# Nanobody variants against a bacterial antibiotic biosynthesis monooxygenase

Target, antibiotic biosynthesis monooxygenase: MFCMIAVIFSSTRTPEDDAGYAAMAERMDDLARAQDGFVAVESVRDPATRRGITVSYWRDEASARAWRQVAEHLQAQTQGRERWYSEYSVTVAEVSRTHRFP

Starting nanobody, numbered sequentially along the chain: QVQLQESGGGLVQAGGSLRLSCAASGRTDIIYSVGWFRQAPGKEREFVAAIILRYGITKYVDSVKGRFTISRDNSKNTVYLEMNSLKPEDTAVYYCGASLDKSGALDDPSSYDYWGQGTQVTVSS

The two are predicted to dock like this:
Amino acid sequence: MFCMIAVIFSSTRTPEDDAGYAAMAERMDDLARAQDGFVAVESVRDPATRRGITVSYWRDEASARAWRQVAEHLQAQTQGRERWYSEYSVTVAEVSRTHRFP
Amino acid sequence: QVQLQESGGGLVQAGGSLRLSCAASGRTDIIYSVGWFRQAPGKEREFVAAIILRYGITKYVDSVKGRFTISRDNSKNTVYLEMNSLKPEDTAVYYCGASLDKSGALDDPSSYDYWGQGTQVTVSS
């Protein structure tokens, strides 16, 4: 039995290069969906505070770790960490249960 | 509405090649991804390959990596599956599906909203 893994990326955007960030975020979403073990992703960003949260769900820890390595590599290539974020955090958690409404 | 039409199936000897086409018509501007699936008699529909149209990012099932290539022709609204080094176990009806859903897994047939009618691929030994 696999424990599903949630990867939670919280960040605050700088005002720099909104169009470039949006394009990279789309590419990152598409790459995540193509990774082995991808389950789902949700993302929101508040335009007033520029604070955003992305939660991706993965079949197991190995798939979540593999994705994080890909994502870190791509962000380093674009130098986006310092340009696009004033702060961020990554939390990795085991999902113990899910409840949905309806 | 989206309509999908597969073509290019047929009979081929093991080691041979085929190229399948999935031509899309209708509201093709809303398609997020196109996937190829296959179904052999008595089996469930199995993921083969998918492409996300906006940046061309691809995914393959392990058993076809290095042998099959998915690609697209933006000007023709057509997605191709180039199948090389074919094996008898590749024999199946091949279906293309289109997904409008940006949140679903590429290898999950329930993520796909529209399907073609299928094209038969038969690989003889």

None of these binders has been made or tested, and all structures and binding effects are predictions.

## Y to I at position 32, R to H at position 54

Looking at Y to I at position 32 (CDR1) with R to H at position 54 (CDR2), the predicted binding verdict is strongly unfavorable against the template, the best design so far. Binder Y32 hydrogen-bonds to target D30 and packs against D30 and R33, while binder R54 forms salt bridges with target E26 and D30. The variant has no reliable pose, plausibly because isoleucine lacks the hydroxyl and histidine is mostly uncharged.

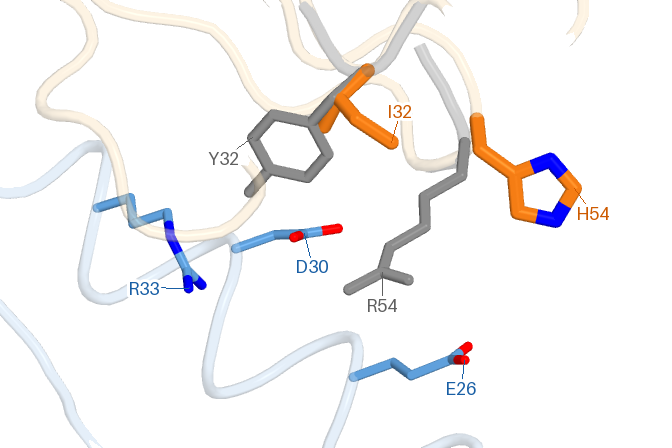
Changes at positions 32 and 54, overlaid on the template's pose near target E26, D30 and R33, with old side chains gray, new ones orange and target residues blue. Dashes in these pictures mark polar contacts in a single prediction; the text follows the consensus of the predictions, so the two can differ.

## I to V at position 57, G to N at position 104

If I to V at position 57 (CDR2) and G to N at position 104 (CDR3) go ahead, the template is predicted to be roughly matched as a binder. Valine keeps isoleucine's packing on target D30 and L31. Binder G104 only grazes target R33 and F38, whereas N104 makes a backbone hydrogen bond to R33. Binder R54 and S103 gain hydrogen bonds to the backbone of target E26 and V41, respectively, but the template stays.

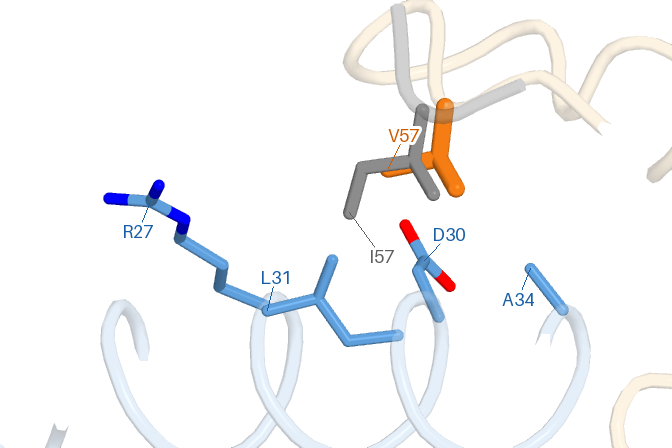
I to V at position 57, with target R27, D30, L31 and A34.

## I to M at position 52, G to L at position 104

In silico, I to M at position 52 (CDR2) with G to L at position 104 should sharply lower affinity. Binder I52 packs on target D30, and the variant cannot be placed confidently. Flexible methionine may pack less well, or leucine may crowd the CDR3 loop; the effects cannot be separated.

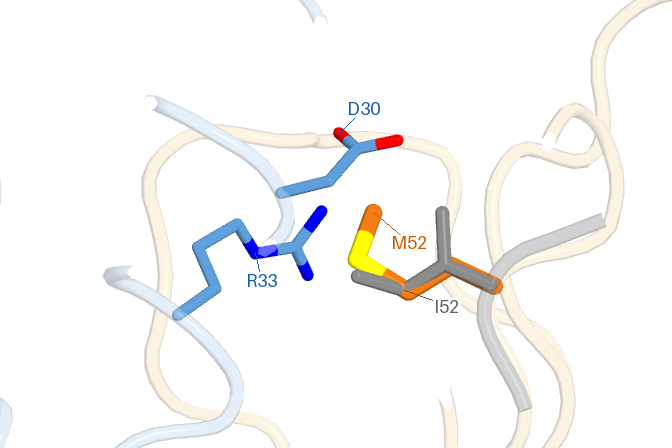
I to M at position 52, with target D30 and R33.

## Y to I at position 32, I to R at position 52

For Y to I at position 32 with I to R at position 52, the computed verdict is strongly unfavorable. No dependable pose emerges. The binder gives up the tyrosine that hydrogen-bonds to target D30, and although arginine could in principle pair with D30, it may be repelled by target R33.

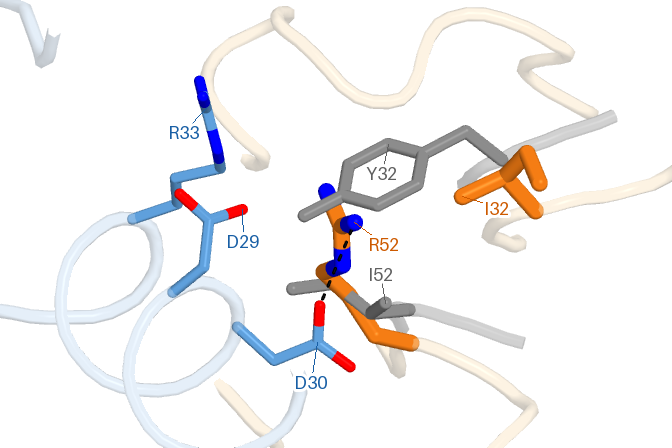
Y to I at position 32 and I to R at position 52, with target D29, D30 and R33.

## I to R at position 52, K to N at position 102

If I to R at position 52 and K to N at position 102 (CDR3) go ahead, the template is expected to remain by far the better binder. Binder K102 makes a backbone hydrogen bond to target R33, which asparagine could also supply, yet the pose becomes uncertain. A charge replacing I52's nonpolar packing is a shared suspect with the preceding variant, though neither isolates it.

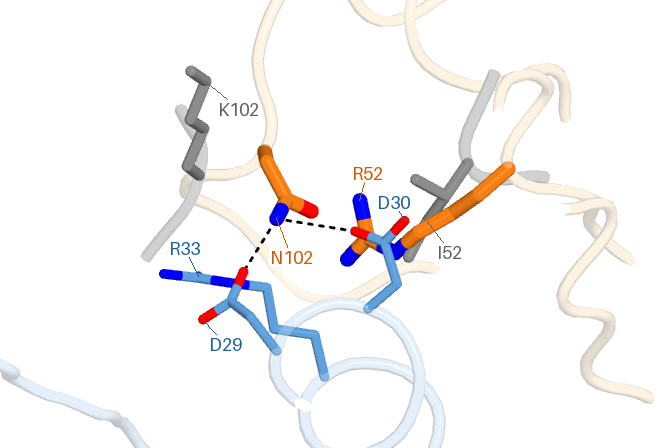
I to R at position 52 and K to N at position 102, with target D29, D30 and R33.

## Y to L at position 55

In silico, Y to L at position 55 (CDR2) should greatly reduce affinity. Binder Y55 hydrogen-bonds to target E26 and lies against E26 and R27 on a helix. Leucine yields no credible pose, suggesting that nonpolar character alone cannot replace the broad ring.

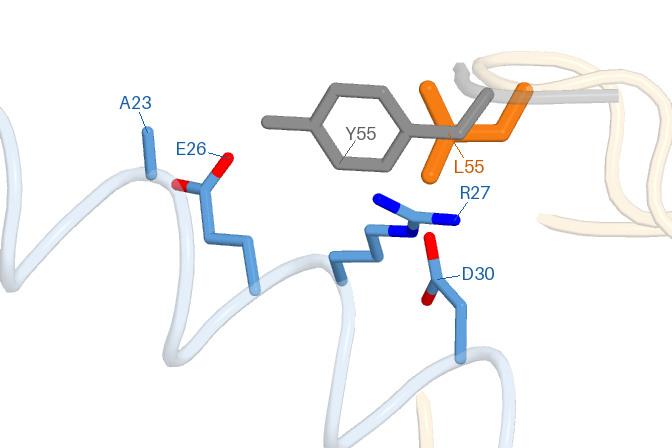
Y to L at position 55, with target A23, E26, R27 and D30.

## Y to K at position 55

Looking at Y to K at position 55, the predicted verdict is strongly unfavorable. Lysine might seem suited to target E26, but the binder finds no settled placement. The flat packing surface is gone, and target R27 may oppose the new positive charge.

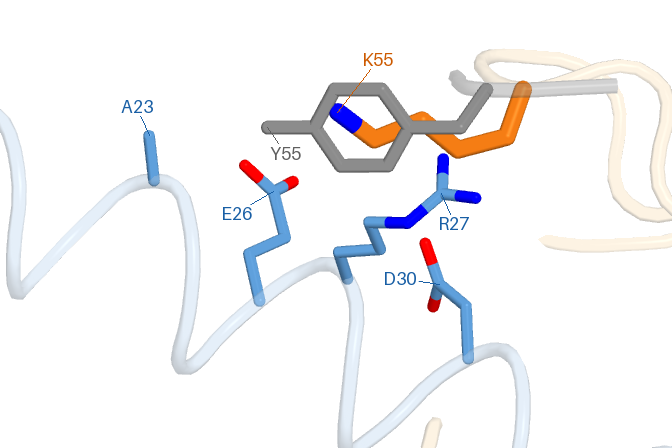
Y to K at position 55, with target A23, E26, R27 and D30.

## L to W at position 106

If L to W at position 106 (CDR3) goes ahead, the template is predicted to bind much better than the variant. Binder L106 rests on target R33 and A34 at the helix end. With tryptophan the pose is unresolved, perhaps because its rigid rings need more room.

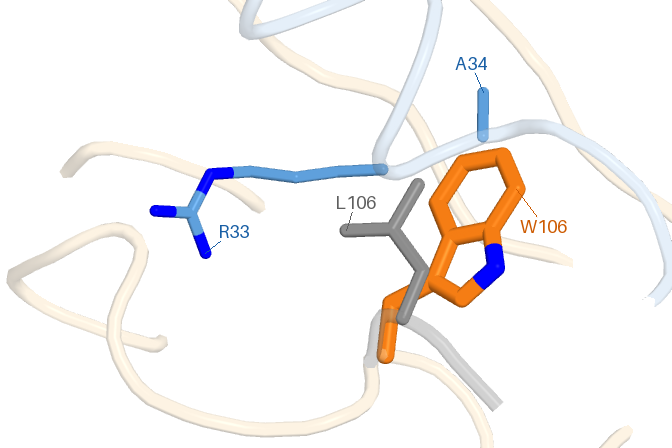
L to W at position 106, with target R33 and A34.

## T to Y at position 58

In silico, T to Y at position 58 (CDR2) should lower affinity. Binder T58 only brushes target A34, so lost contact hardly explains the variant's uncertain pose. The large ring may disturb neighboring binder residues.

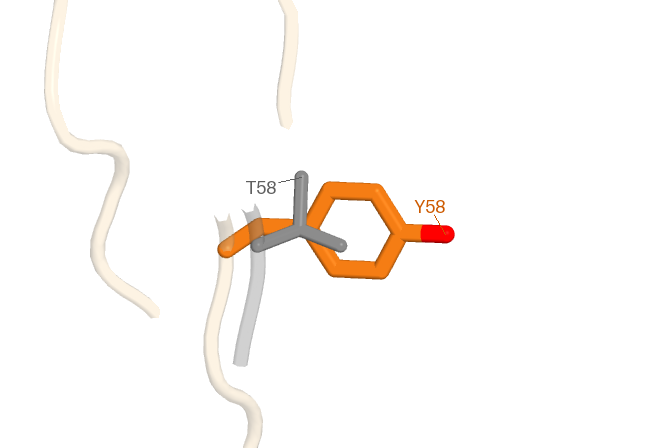
T to Y at position 58, with no target residue close enough to draw.

## R to L at position 54, T to V at position 58

For R to L at position 54 with T to V at position 58, the modelled verdict is strongly unfavorable. No trustworthy pose is found. Valine resembles threonine in size, while leucine cannot form binder R54's salt bridges with target E26 and D30, making the lost charge the likelier, though unproven, cause.

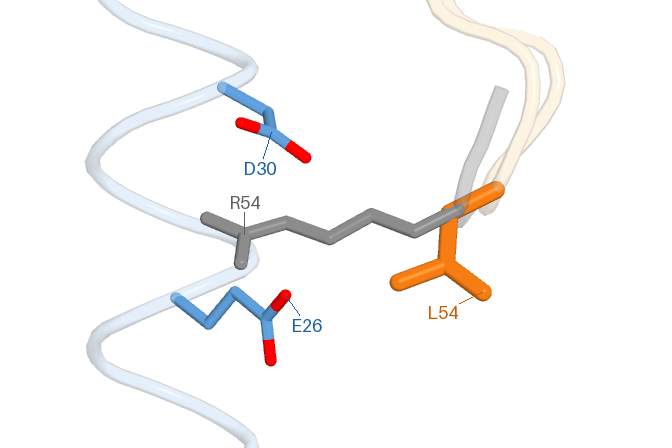
R to L at position 54, with target E26 and D30.

## Y to W at position 55

If Y to W at position 55 goes ahead, the template is expected to be about equalled. Tryptophan packs on target R27 and D30 without tyrosine's hydrogen bond to E26. Binder K102 gains salt bridges to target D29 and D30 and packing on R33, while binder R54 loses its bridge to D30 and L106 its contact with R33. Set beside leucine and lysine, this suggests that the aromatic ring matters most. The template is retained.

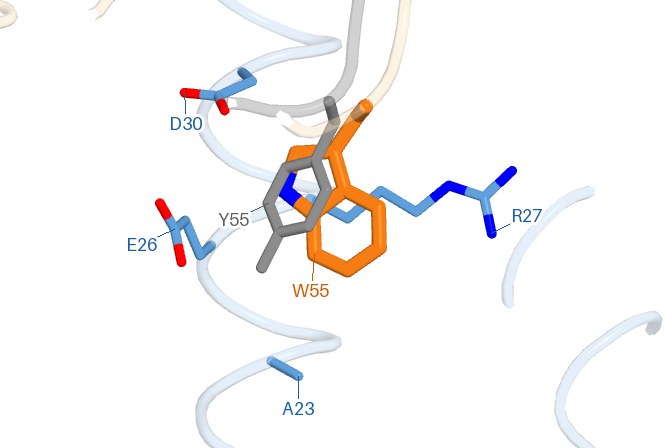
Y to W at position 55, with target A23, E26, R27 and D30.

## L to Y at position 106

In silico, L to Y at position 106 should cut affinity steeply. Leucine's packing on target R33 and A34 gives way to an undetermined pose. As with tryptophan, a ring appears to fit poorly here.

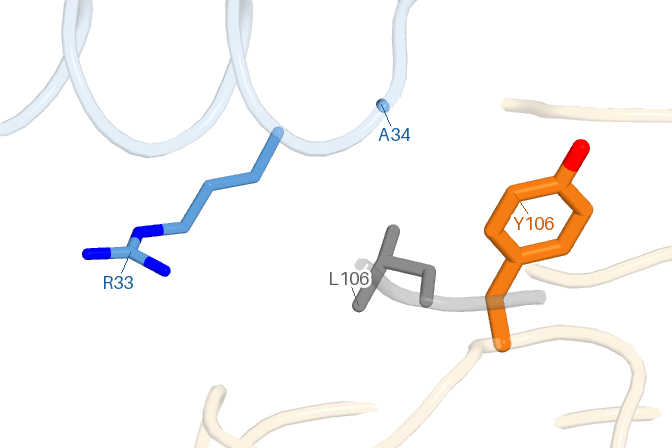
L to Y at position 106, with target R33 and A34.

## I to F at position 52

Looking at I to F at position 52, the predicted verdict is neutral. Phenylalanine keeps the packing on target D30 and reaches R33, so this position can accept bulk. Binder K102 gains packing on target R33 and salt bridges to D29 and D30. In exchange, binder Y32 leaves R33, R54 loses its bridge to D30, and K59 loses its hydrogen bond to the target Q35 backbone. The template is unchanged.

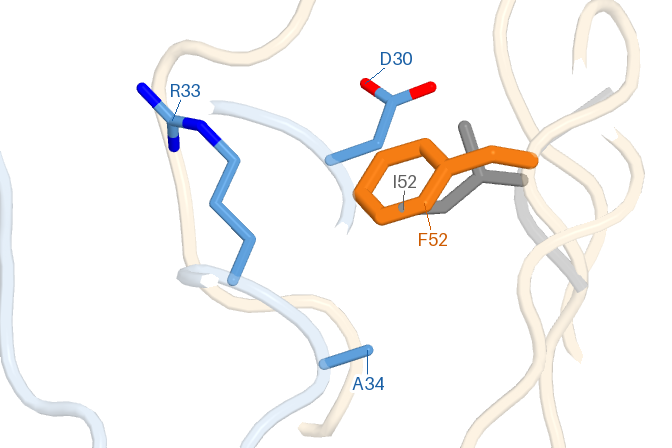
I to F at position 52, with target D30, R33 and A34.

## S to G at position 111

If S to G at position 111 (CDR3) goes ahead, the template is predicted to be outperformed as a binder. Neither residue steadily contacts the target, but binder K102 gains a salt bridge to target D29 and packing on R33, this time with R54's bridges intact. Glycine's backbone freedom may let CDR3 settle more favorably. This variant becomes the template.

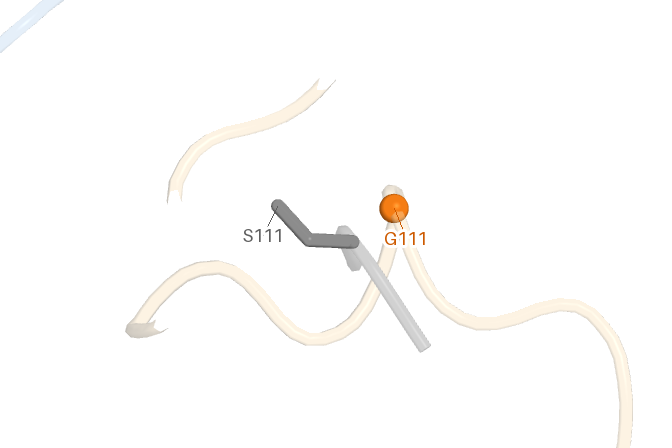
S to G at position 111, with no target residue near enough to show.

## I to A at position 57

In silico, I to A at position 57 should raise affinity. Alanine keeps the contact with target D30 but loses L31, and binder Y32 stops packing on D30 and R33. These losses do not explain the gain. Alanine may relieve crowding that valine does not, although valine was only tried with another change. A57 joins G111 in the template.

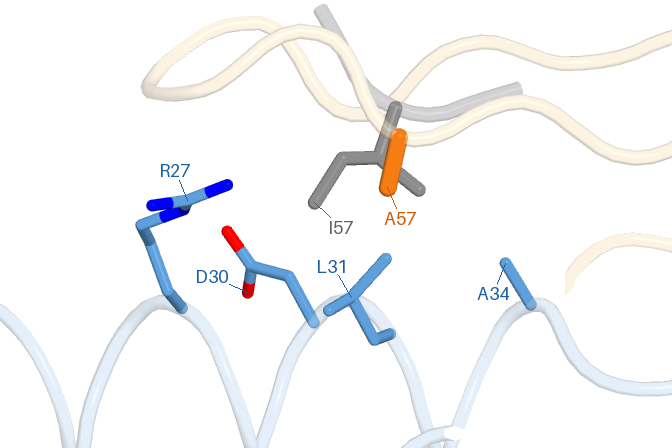
I to A at position 57, with target R27, D30, L31 and A34.

## T to S at position 58, L to M at position 106

For T to S at position 58 with L to M at position 106, the computed verdict is neutral. Serine grazes target A34 as threonine does. Methionine, nonpolar and close to leucine in size, preserves the packing on A34, now leucine's only partner. Neither change is carried forward.

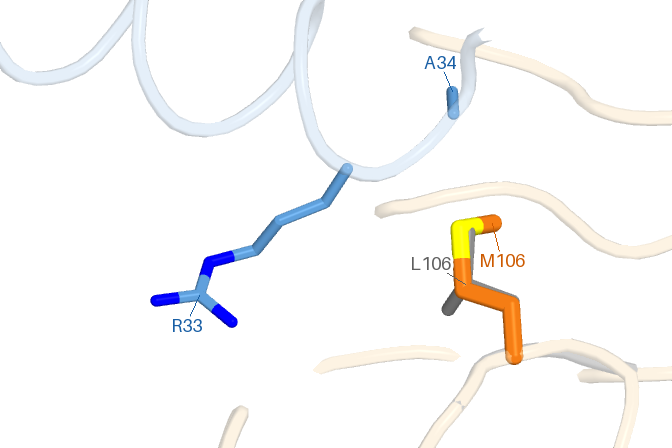
L to M at position 106, with target R33 and A34.

## T to I at position 58, L to F at position 106

If T to I at position 58 and L to F at position 106 go ahead, the template is expected to remain much the stronger binder. Isoleucine still only skims target A34, while phenylalanine packs on R33 in place of A34. This fits the poor showing of other rings at position 106, but isoleucine may contribute.

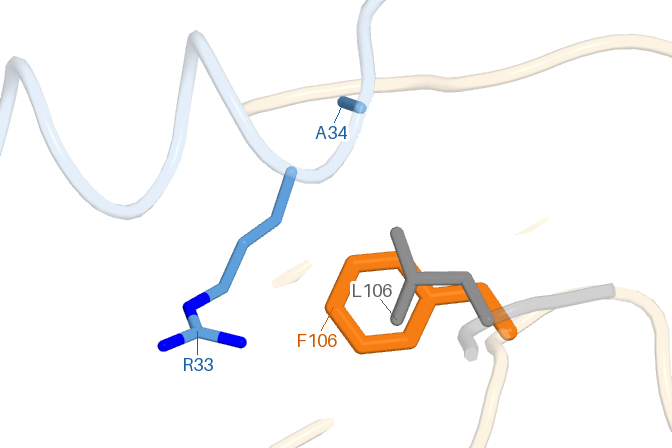
L to F at position 106, with target R33 and A34.

## I to S at position 30, A to R at position 105

In silico, I to S at position 30 (CDR1) with A to R at position 105 (CDR3) should increase affinity. Binder position 30 has no steady target contact before or after. Arginine reaches lightly to target F38 and V39, where alanine has no lasting contact, and binder K59 recovers its hydrogen bond to the target Q35 backbone. Neither change can be credited alone, and both are kept.

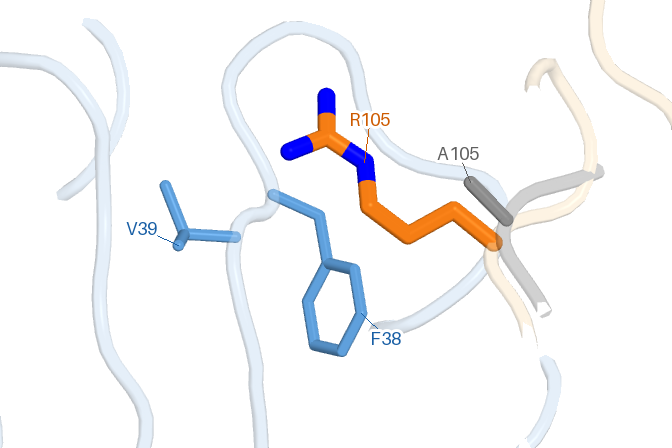
A to R at position 105, with target F38 and V39.

## What the target wants from a binder

The best design carries S30, A57, R105 and G111. It is predicted to bind far better than the starting nanobody, with moderate confidence in the modelled interface.

Final sequence: QVQLQESGGGLVQAGGSLRLSCAASGRTDSIYSVGWFRQAPGKEREFVAAIILRYGATKYVDSVKGRFTISRDNSKNTVYLEMNSLKPEDTAVYYCGASLDKSGRLDDPSGYDYWGQGTQVTVSS

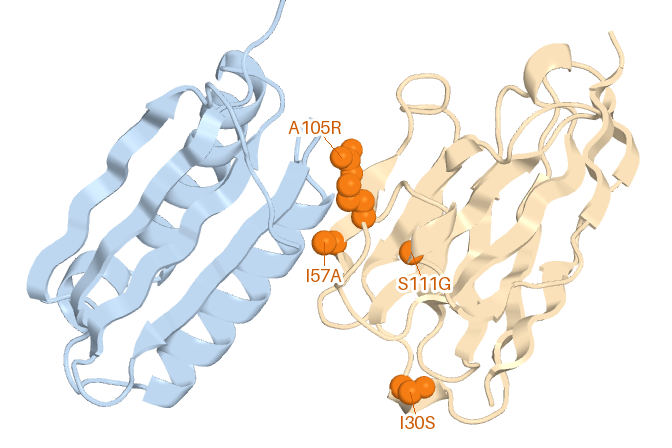
The final complex, with the target pale blue, the binder pale orange and the changed side chains as orange spheres.

The predictions favor a binder that meets the charged helical surface from target E26 to A34. Binder R54 pairs with target E26 and D30, K102 pairs with D29, and Y32 hydrogen-bonds to D30, although changes at these binder positions were never tried alone. Binder K59 holds target A34 and the Q35 backbone.

For packing, the predictions favor an aromatic ring at binder position 55, isoleucine or phenylalanine at 52, and leucine or methionine at 106. Small residues are preferred nearby: alanine at 57, threonine or serine at 58, and glycine at 111, away from the target.

They argue against leucine or lysine at 55, tyrosine at 58 and aromatic rings at 106. On the evidence of paired changes, they also disfavor arginine at 52 and losing Y32 or R54. Like charges remain close between binder framework D62 and target D36, and between binder K102 and target R33; whether relieving them would help is unknown.